A minibinder against the flagellar protein FliJ from Clostridium

The starting design was a 63-residue minibinder that laid two helices against a largely helical surface of its target, the flagellar FliJ protein from Clostridium. All structures and effects on binding described here were inferred by computation, and none was measured.

Target sequence: MSYKFKLQKLLDIREEKEEGKKREFVQAMTSQNLVEKKIKEFKTDYNQYKNVPLNLSTVERKVVLKYLNTLNMAIETEEKELKNRKVATENKRKELVQAQVERKTVEILKEKDYKRFKDEESMKEQKQADEFALYGHIRKVAERR

Starting binder sequence: MKMSREDIDEGYKEAKKAIKKLLKAAEKRRKNSSSSSDEAEALVDRAMSALKEFLLKIPEQKQ

Backbone model:
């Protein structure tokens, strides 16, 4: 309870920054995953309907072909968006890594400072024990007289 | 109102639903050997309308 780290407020600030960057990274990943899921849905439908059944009328066949063409347009749009989302996710990953390094650097300083504190407490306890033993010895010598 | 990813998904779902009904009716017609097509014309109209709405929600990608 007696230990106080002089840079604890800086450590708290860096921990808070790291958590903020983690949330931003997760948000970017979630956005990217939603786009990937939609592309998968469109491609699955395209493959399901790409072989137009022979039992359709000419007009019905044209409607199915128009649907397939519209799916291709949607896929192209989403693939361009996915490219942008991947760049954003990678940028957020780099920001998170940097915040983690900055937090870890201060944590290492705290570990070293805590060891210094514990070594100083051990020296104080040894000094008190040595003084107690010396004081007792002086009293014994004085009492012989 | 601005188009959103939710609007695109709703358009897709309605277009997919209409296409599925059209194909289901075509398969049923094949099995029955009956020739009446009033239902087919209605399903074609509904599918085309849903496709037009879906297409409008997809952003233009030129330039």
């Amino acid at each position: 309870m007696s230990y106080k780290f002089k840079l604890q407020k800086l450590l708290d600030i860096r921990e808070e920054k790291e958590e903020g960057k983690k949330r931003e990274f997760v948000q970017a990943m979630t956005s990217q995953n939603l786009v990937e899921k939609k592309i998968k849905e469109f491609k699955t439908d395209y493959n399901q309907y790409k072989n137009v059944p022979l039992n359709l009328s000419t007009v019905e066949r044209k409607v199915v072909l128009k649907y397939l063409n519209t799916l291709n347009m949607a896929i192209e749009t989403e693939e361009k968006e996915l490219k942008n989302r991947k760049v954003a996710t990678e940028n957020k990953r780099k920001e998170l890594v940097q915040a983690q390094v900055e937090r870890k650097t201060v944590e290492i300083l705290k570990e070293k400072d805590y060891k210094r504190f514990k070594d100083e407490e051990s020296m104080k306890e040894q000094k008190q024990a040595d003084e107690f033993a010396l004081y007792g010895h002086i009293r014994k010598v004085a009492e012989r007289r | 109102m601005k188009m959103s990813r939710e609007d695109i998904d709703e358009g897709y779902k309605e277009a997919k639903k209409a296409i599925k009904k059209l194909l289901k009716a075509a398969e049923k017609r094949r099995k029955n050997s009956s020739s009446s097509s009033d239902e087919a014309e209605a399903l074609v109209d509904r599918a085309m309308s849903a496709l037009k709405e879906f297409l409008l929600k997809i952003p233009e990608q030129k330039q």

Near the start of the binder's first helix, R5, D9 and K16 formed salt bridges with target E78, K38 and D45, respectively, while Y12 lay against target F42, D45 and L71. Further along, binder I19, L22 and L23 met a surface that included target Y49, E60 and Y67, and binder R30 reached N55 in a target loop. The second helix and the loop after it followed the target from V59 to T77. This design served as the initial running best.

The first variant carried L22F, replacing a first-helix leucine that rested against target E60. Computed binding was essentially unchanged. The phenylalanine kept that contact and reached target V63, but contacts elsewhere were both gained and lost, which may have left little net effect. The replacement was not retained.

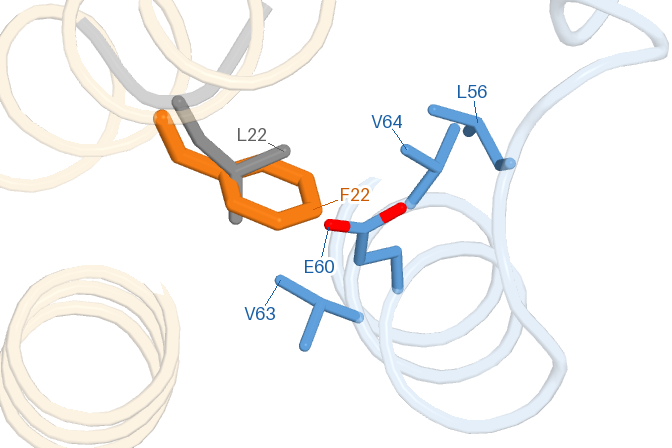
Binder L22F beside target L56, E60, V63 and V64, with the old side chain in gray, the new one in orange and target residues in blue. Dashes in these pictures mark polar contacts in a single prediction; the text counts only contacts that most of the models share.

L23I altered the neighboring binder leucine, which touched target Y49, P53 and L56. The replacement was predicted to be tolerated, without benefit, and was set aside. Isoleucine kept Y49 and P53 but lost L56, and its similar size and hydrophobicity probably let it fill much the same role.

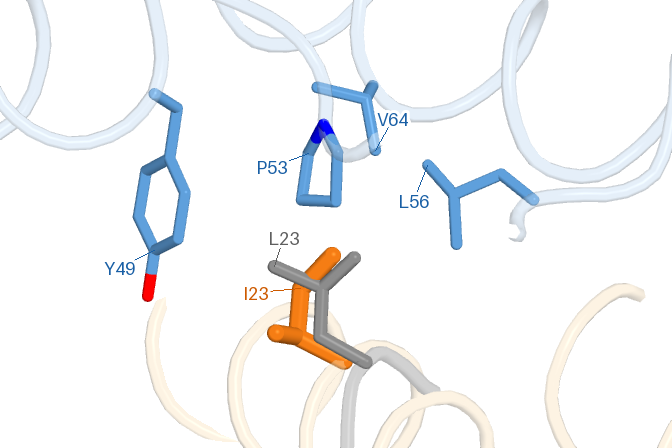
Binder L23I with target Y49, P53, L56 and V64.

D9N removed the charge of a binder aspartate that paired with target K38 but also lay near the like-charged E41. The variant ranked about level with the running best. Asparagine hydrogen-bonded to K38, so relief of the repulsion may have offset the loss of the salt bridge.

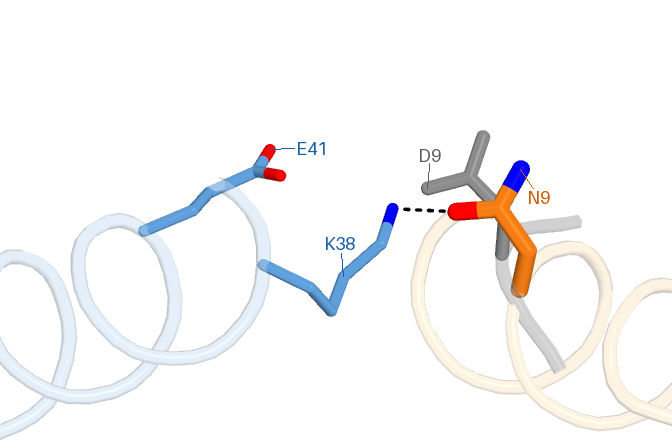
Binder D9N with target K38 and E41.

D9S put a smaller side chain at the same site beside target K38 and E41. Computed binding again hardly moved, and D9 stayed. Serine also hydrogen-bonded to K38, suggesting that a neutral polar group could stand in for the charge here.

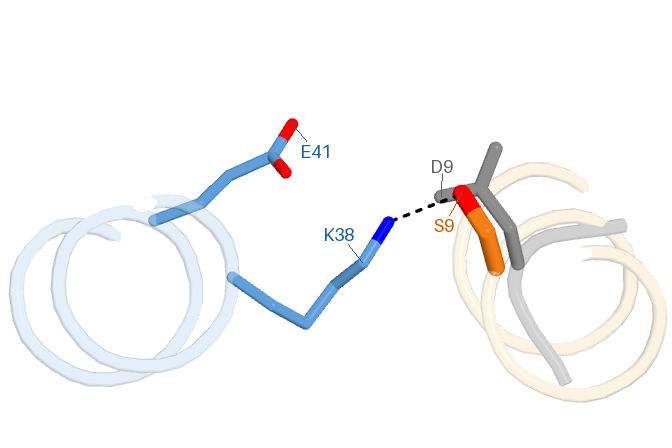
Binder D9S with target K38 and E41.

K20Y replaced a first-helix lysine that only grazed target Y49. It was predicted to be neutral and was not kept. The tyrosine found no lasting partner on the target, consistent with a position at the margin of the interface.

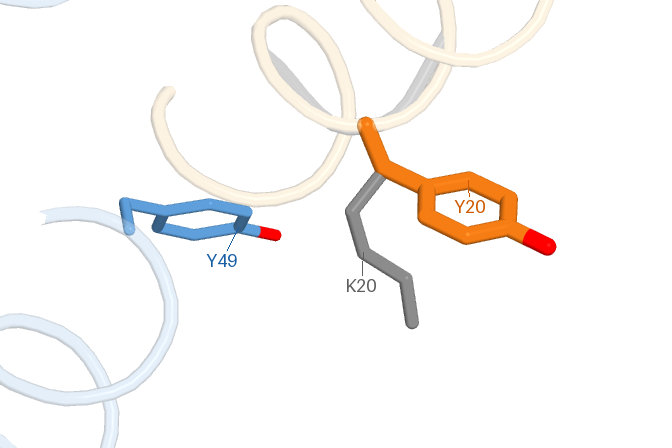
Binder K20Y with target Y49.

The next variant combined R5N, Y12W, L22K and R30H along the first helix. R5 had paired with target E78, Y12 had contacted F42, D45 and L71, L22 had touched E60, and R30 had met N55. The variant ranked far worse and was discarded. It could not be placed reliably on the target, so no contacts were available to explain the result or to single out a replacement.

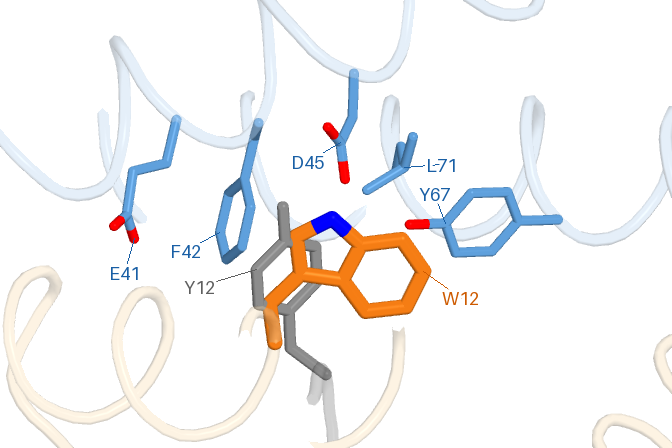
Binder Y12W, overlaid on the earlier design's pose, with target E41, F42, D45, Y67 and L71.

I19K exchanged an isoleucine in the middle of the first helix, where it leaned on target Y67. This was predicted to weaken binding greatly, and the starting design remained the running best. No dependable bound structure emerged. A plausible reason is the cost of stripping water from a charged side chain among the target's tyrosines and valines.

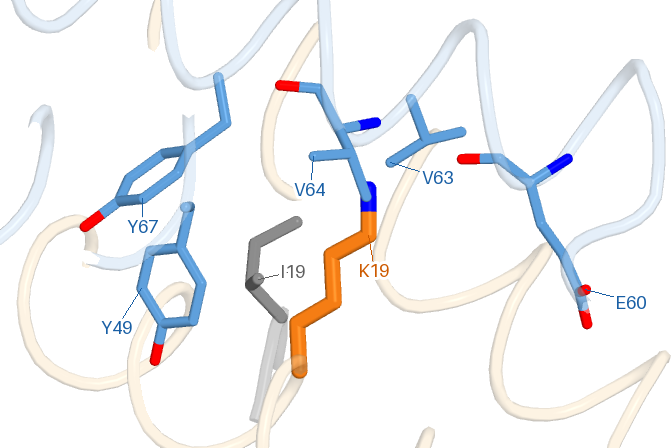
Binder I19K, overlaid on the earlier design's pose, with target Y49, E60, V63, V64 and Y67.

Another variant joined I19F, L22F and R30Q in the first helix with L55I in the second. I19 had touched target Y67, L22 had touched E60, R30 had met N55, and L55 had lain on T70 and M73. Computed binding went up, and all four replacements entered the running best.

Binder F19 now spanned target Y49, V63, V64 and Y67, while F22 covered E60, V63 and V64. Binder Q30 rested on target L54 and N55 and hydrogen-bonded to the N55 backbone, and I55 kept the leucine's partners. Fuller coverage of the hydrophobic patch and a closer fit to the target loop probably outweighed the loss of binder K16's salt bridge. No single replacement could be credited, and L22F alone had been neutral.

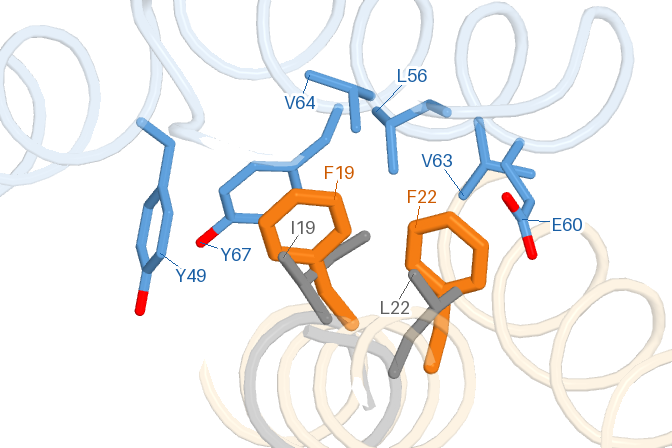
Binder I19F and L22F with target Y49, L56, E60, V63, V64 and Y67.

Y12G, A26L, Q30N and Q61L were then made together. Binder Y12 had lain against target E41, F42 and L71 and hydrogen-bonded to D45, and Q30 had held the target loop. A26 had only brushed target L54, L56 and E60, as Q61 in the binder's tail had M73 and T77. Computed binding fell sharply, and the set was dropped. Glycine made no stable contact and N30 scarcely reached N55, although L26 and L61 met target E60 and M73, respectively. Those gains apparently could not make up for the missing ring and the shortened amide side chain.

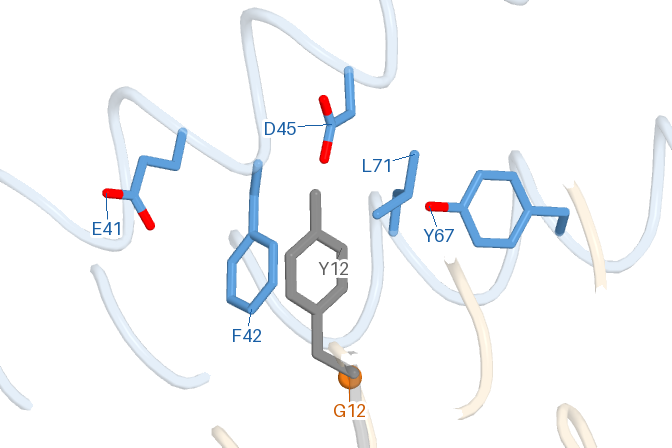
Binder Y12G with target E41, F42, D45, Y67 and L71.

The following variant carried F22Y, R29N, Q30H and I58V. Binder F22 had covered target E60, V63 and V64, and R29 had formed a salt bridge with E60. Both R29 and Q30 had hydrogen-bonded to the target N55 backbone, while I58, just beyond the second helix, had touched M73, A74 and T77. The combination was predicted to be severely damaging and was rejected. The binder shifted: Y22 kept only V63, H30 barely reached N55, and N29 and V58 had no persistent partners. Losses at both ends of the interface probably contributed.

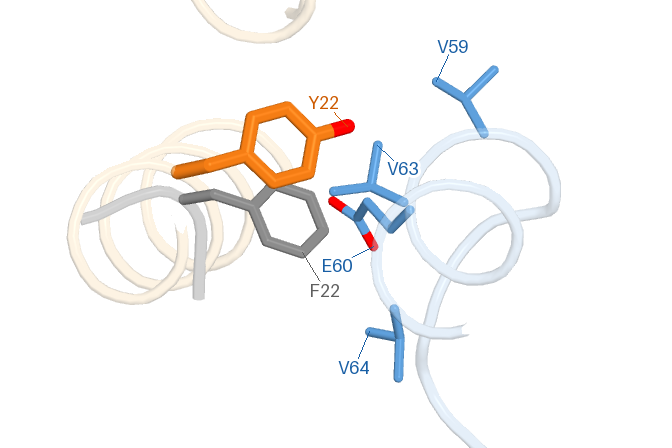
Binder F22Y, from the combined variant, with target V59, E60, V63 and V64.

F22Y was next made alone, adding a hydroxyl to the ring that lay on target E60, V63 and V64. It ranked far worse than the running best, so F22 was kept. The tyrosine still touched E60 and V63 and hydrogen-bonded to the E60 backbone, but it lost V64. Binder R29 and Q30 also gave up contacts with the target loop. Accommodating the hydroxyl may have displaced the ring and disturbed its neighbors, at a cost greater than the new hydrogen bond could repay.

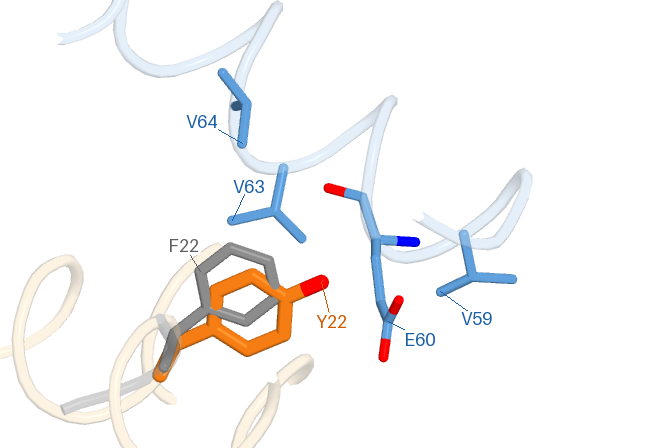
Binder F22Y alone with target V59, E60, V63 and V64.

K16L, F19E, L23E and L51Y together altered both helices. Binder K16 had touched target D45, F19 had covered Y49, V63, V64 and Y67, L23 had met Y49, and L51 had rested on K66, Y67 and T70. Computed binding dropped steeply, and none was adopted. The bound arrangement was too uncertain to interpret, though carboxylates facing a hydrophobic surface would be expected to be costly, much as lysine at position 19 appeared to be.

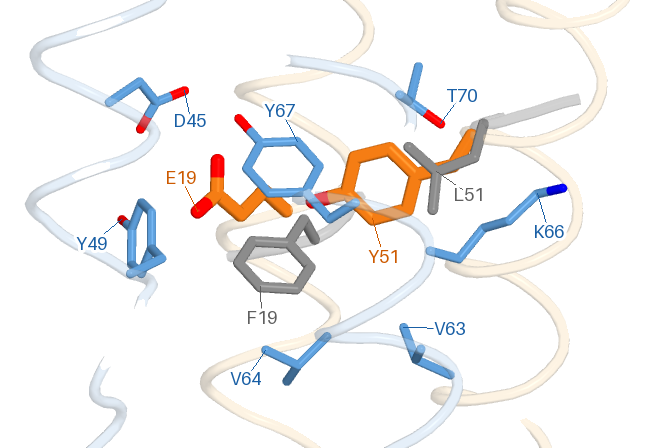
Binder L51Y and F19E, overlaid on the earlier design's pose, with target D45, Y49, V63, V64, K66, Y67 and T70.

I8R replaced an isoleucine early in the first helix that made only glancing contact with target E78. It was predicted to strengthen binding and joined the running best. The arginine formed a salt bridge with E78 alongside that of binder R5, and binder F54 gained contact with target A74. A long, positive side chain probably suited this acidic site better than a short hydrophobic one.

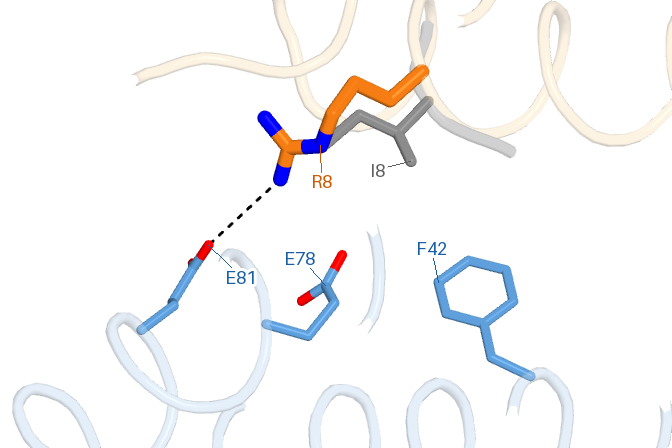
Binder I8R with target F42, E78 and E81.

On this background, R5N, D9Q, F19L and M48W were combined. Binder R5 and D9 had paired with target E78 and K38, F19 had covered the hydrophobic patch, and M48 in the second helix had touched V63 and K66. The variant ranked far worse and was not carried forward. N5 lost the salt bridge and L19 no longer reached target V63, whereas Q9 touched K38 and hydrogen-bonded to E41, and W48 kept the methionine's partners. Since neutral residues had been tolerated at position 9, the losses at 5 and 19 seemed likelier causes, although the tryptophan's bulk could not be excluded.

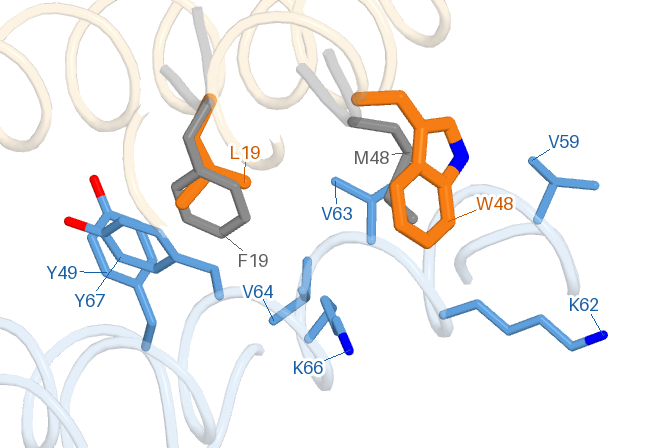
Binder F19L and M48W with target Y49, V59, K62, V63, V64, K66 and Y67.

K16R changed a first-helix lysine that by now only skimmed target D45 and Y67. Computed binding stayed about the same, and K16 remained. Arginine formed a salt bridge with D45, while binder I58 lost contact with target T77. These effects may have cancelled, or the ion pair may have been worth little in competition with water.

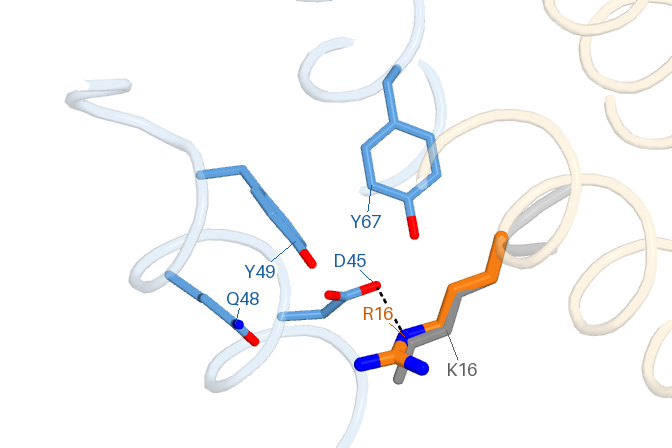
Binder K16R with target D45, Q48, Y49 and Y67.

A further variant carried Y12W, F22S, L51E and Q61N. Binder Y12 had engaged target E41, F42, D45 and L71, F22 had covered E60, V63 and V64, L51 had lain on K66, Y67 and T70, and Q61 had grazed M73 and E76. The set was predicted to weaken binding severely and was discarded. No reliable complex was obtained, so the cause remained open. Removing one ring, enlarging another and charging a packing position could each have contributed.

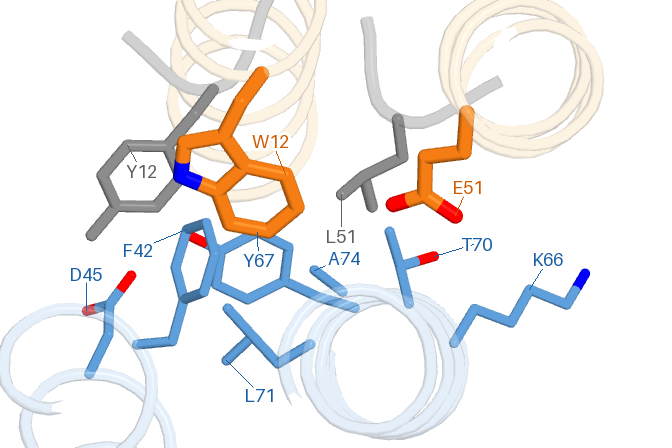
Binder Y12W and L51E with target F42, D45, K66, Y67, T70, L71 and A74.

K20V, F22K, A26R and I58F were also tried together. Binder K20 had lightly touched target Y49, as A26 had L54, L56 and E60, while F22 had sat on E60, V63 and V64, and I58 on M73, A74 and T77. Computed binding went far down, leaving the running best unchanged. The binder's placement was again uncertain. Lysine in place of the ring over the target valines was a plausible cause, but its effect was not isolated.

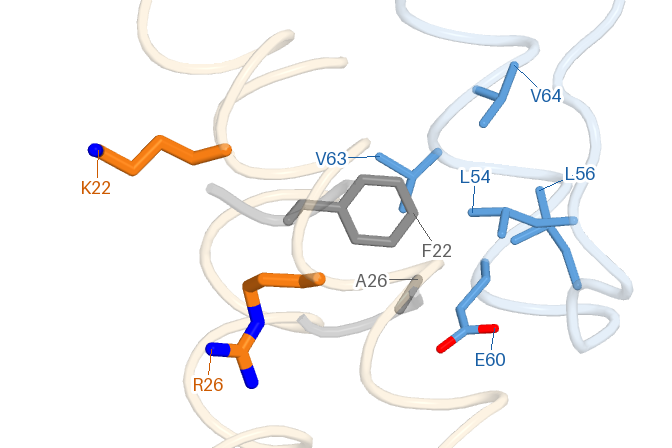
Binder F22K and A26R, overlaid on the earlier design's pose, with target L54, L56, E60, V63 and V64.

The best design overall carried I8R, I19F, L22F, R30Q and L55I. It ranked far better than the starting design, and its interface was predicted with confidence.

Final binder sequence: MKMSREDRDEGYKEAKKAFKKFLKAAEKRQKNSSSSSDEAEALVDRAMSALKEFILKIPEQKQ

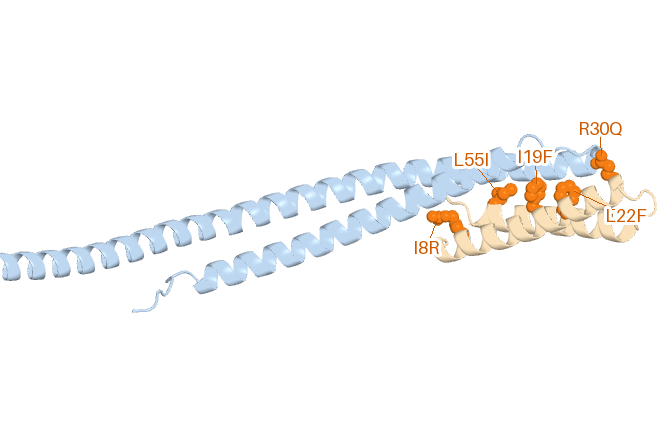
The final complex, with the target in pale blue, the binder in pale orange and side chains that differ from the start as orange spheres.

Against this target, the predictions favored a hydrophobic center, with phenylalanines at binder positions 19 and 22 covering target Y49, V63, V64 and Y67. Binder Y12 combined ring packing with a hydrogen bond to target D45, and nonpolar residues at binder positions 44, 48, 51, 54, 55 and 58 lined the target helix from V59 to T77. Polar contacts flanked this center, with binder R5 and R8 at target E78, R29 at E60, and Q30 at the N55 backbone. Binder positions 9, 16, 20 and 23 tolerated the single replacements tried.

The predictions most directly disfavored lysine at binder position 19 and tyrosine at 22. Combined variants suggested, less certainly, avoiding charges at 19, 22, 23 and 51, glycine or tryptophan at 12, and shorter side chains at 5, 29, 30 and 58.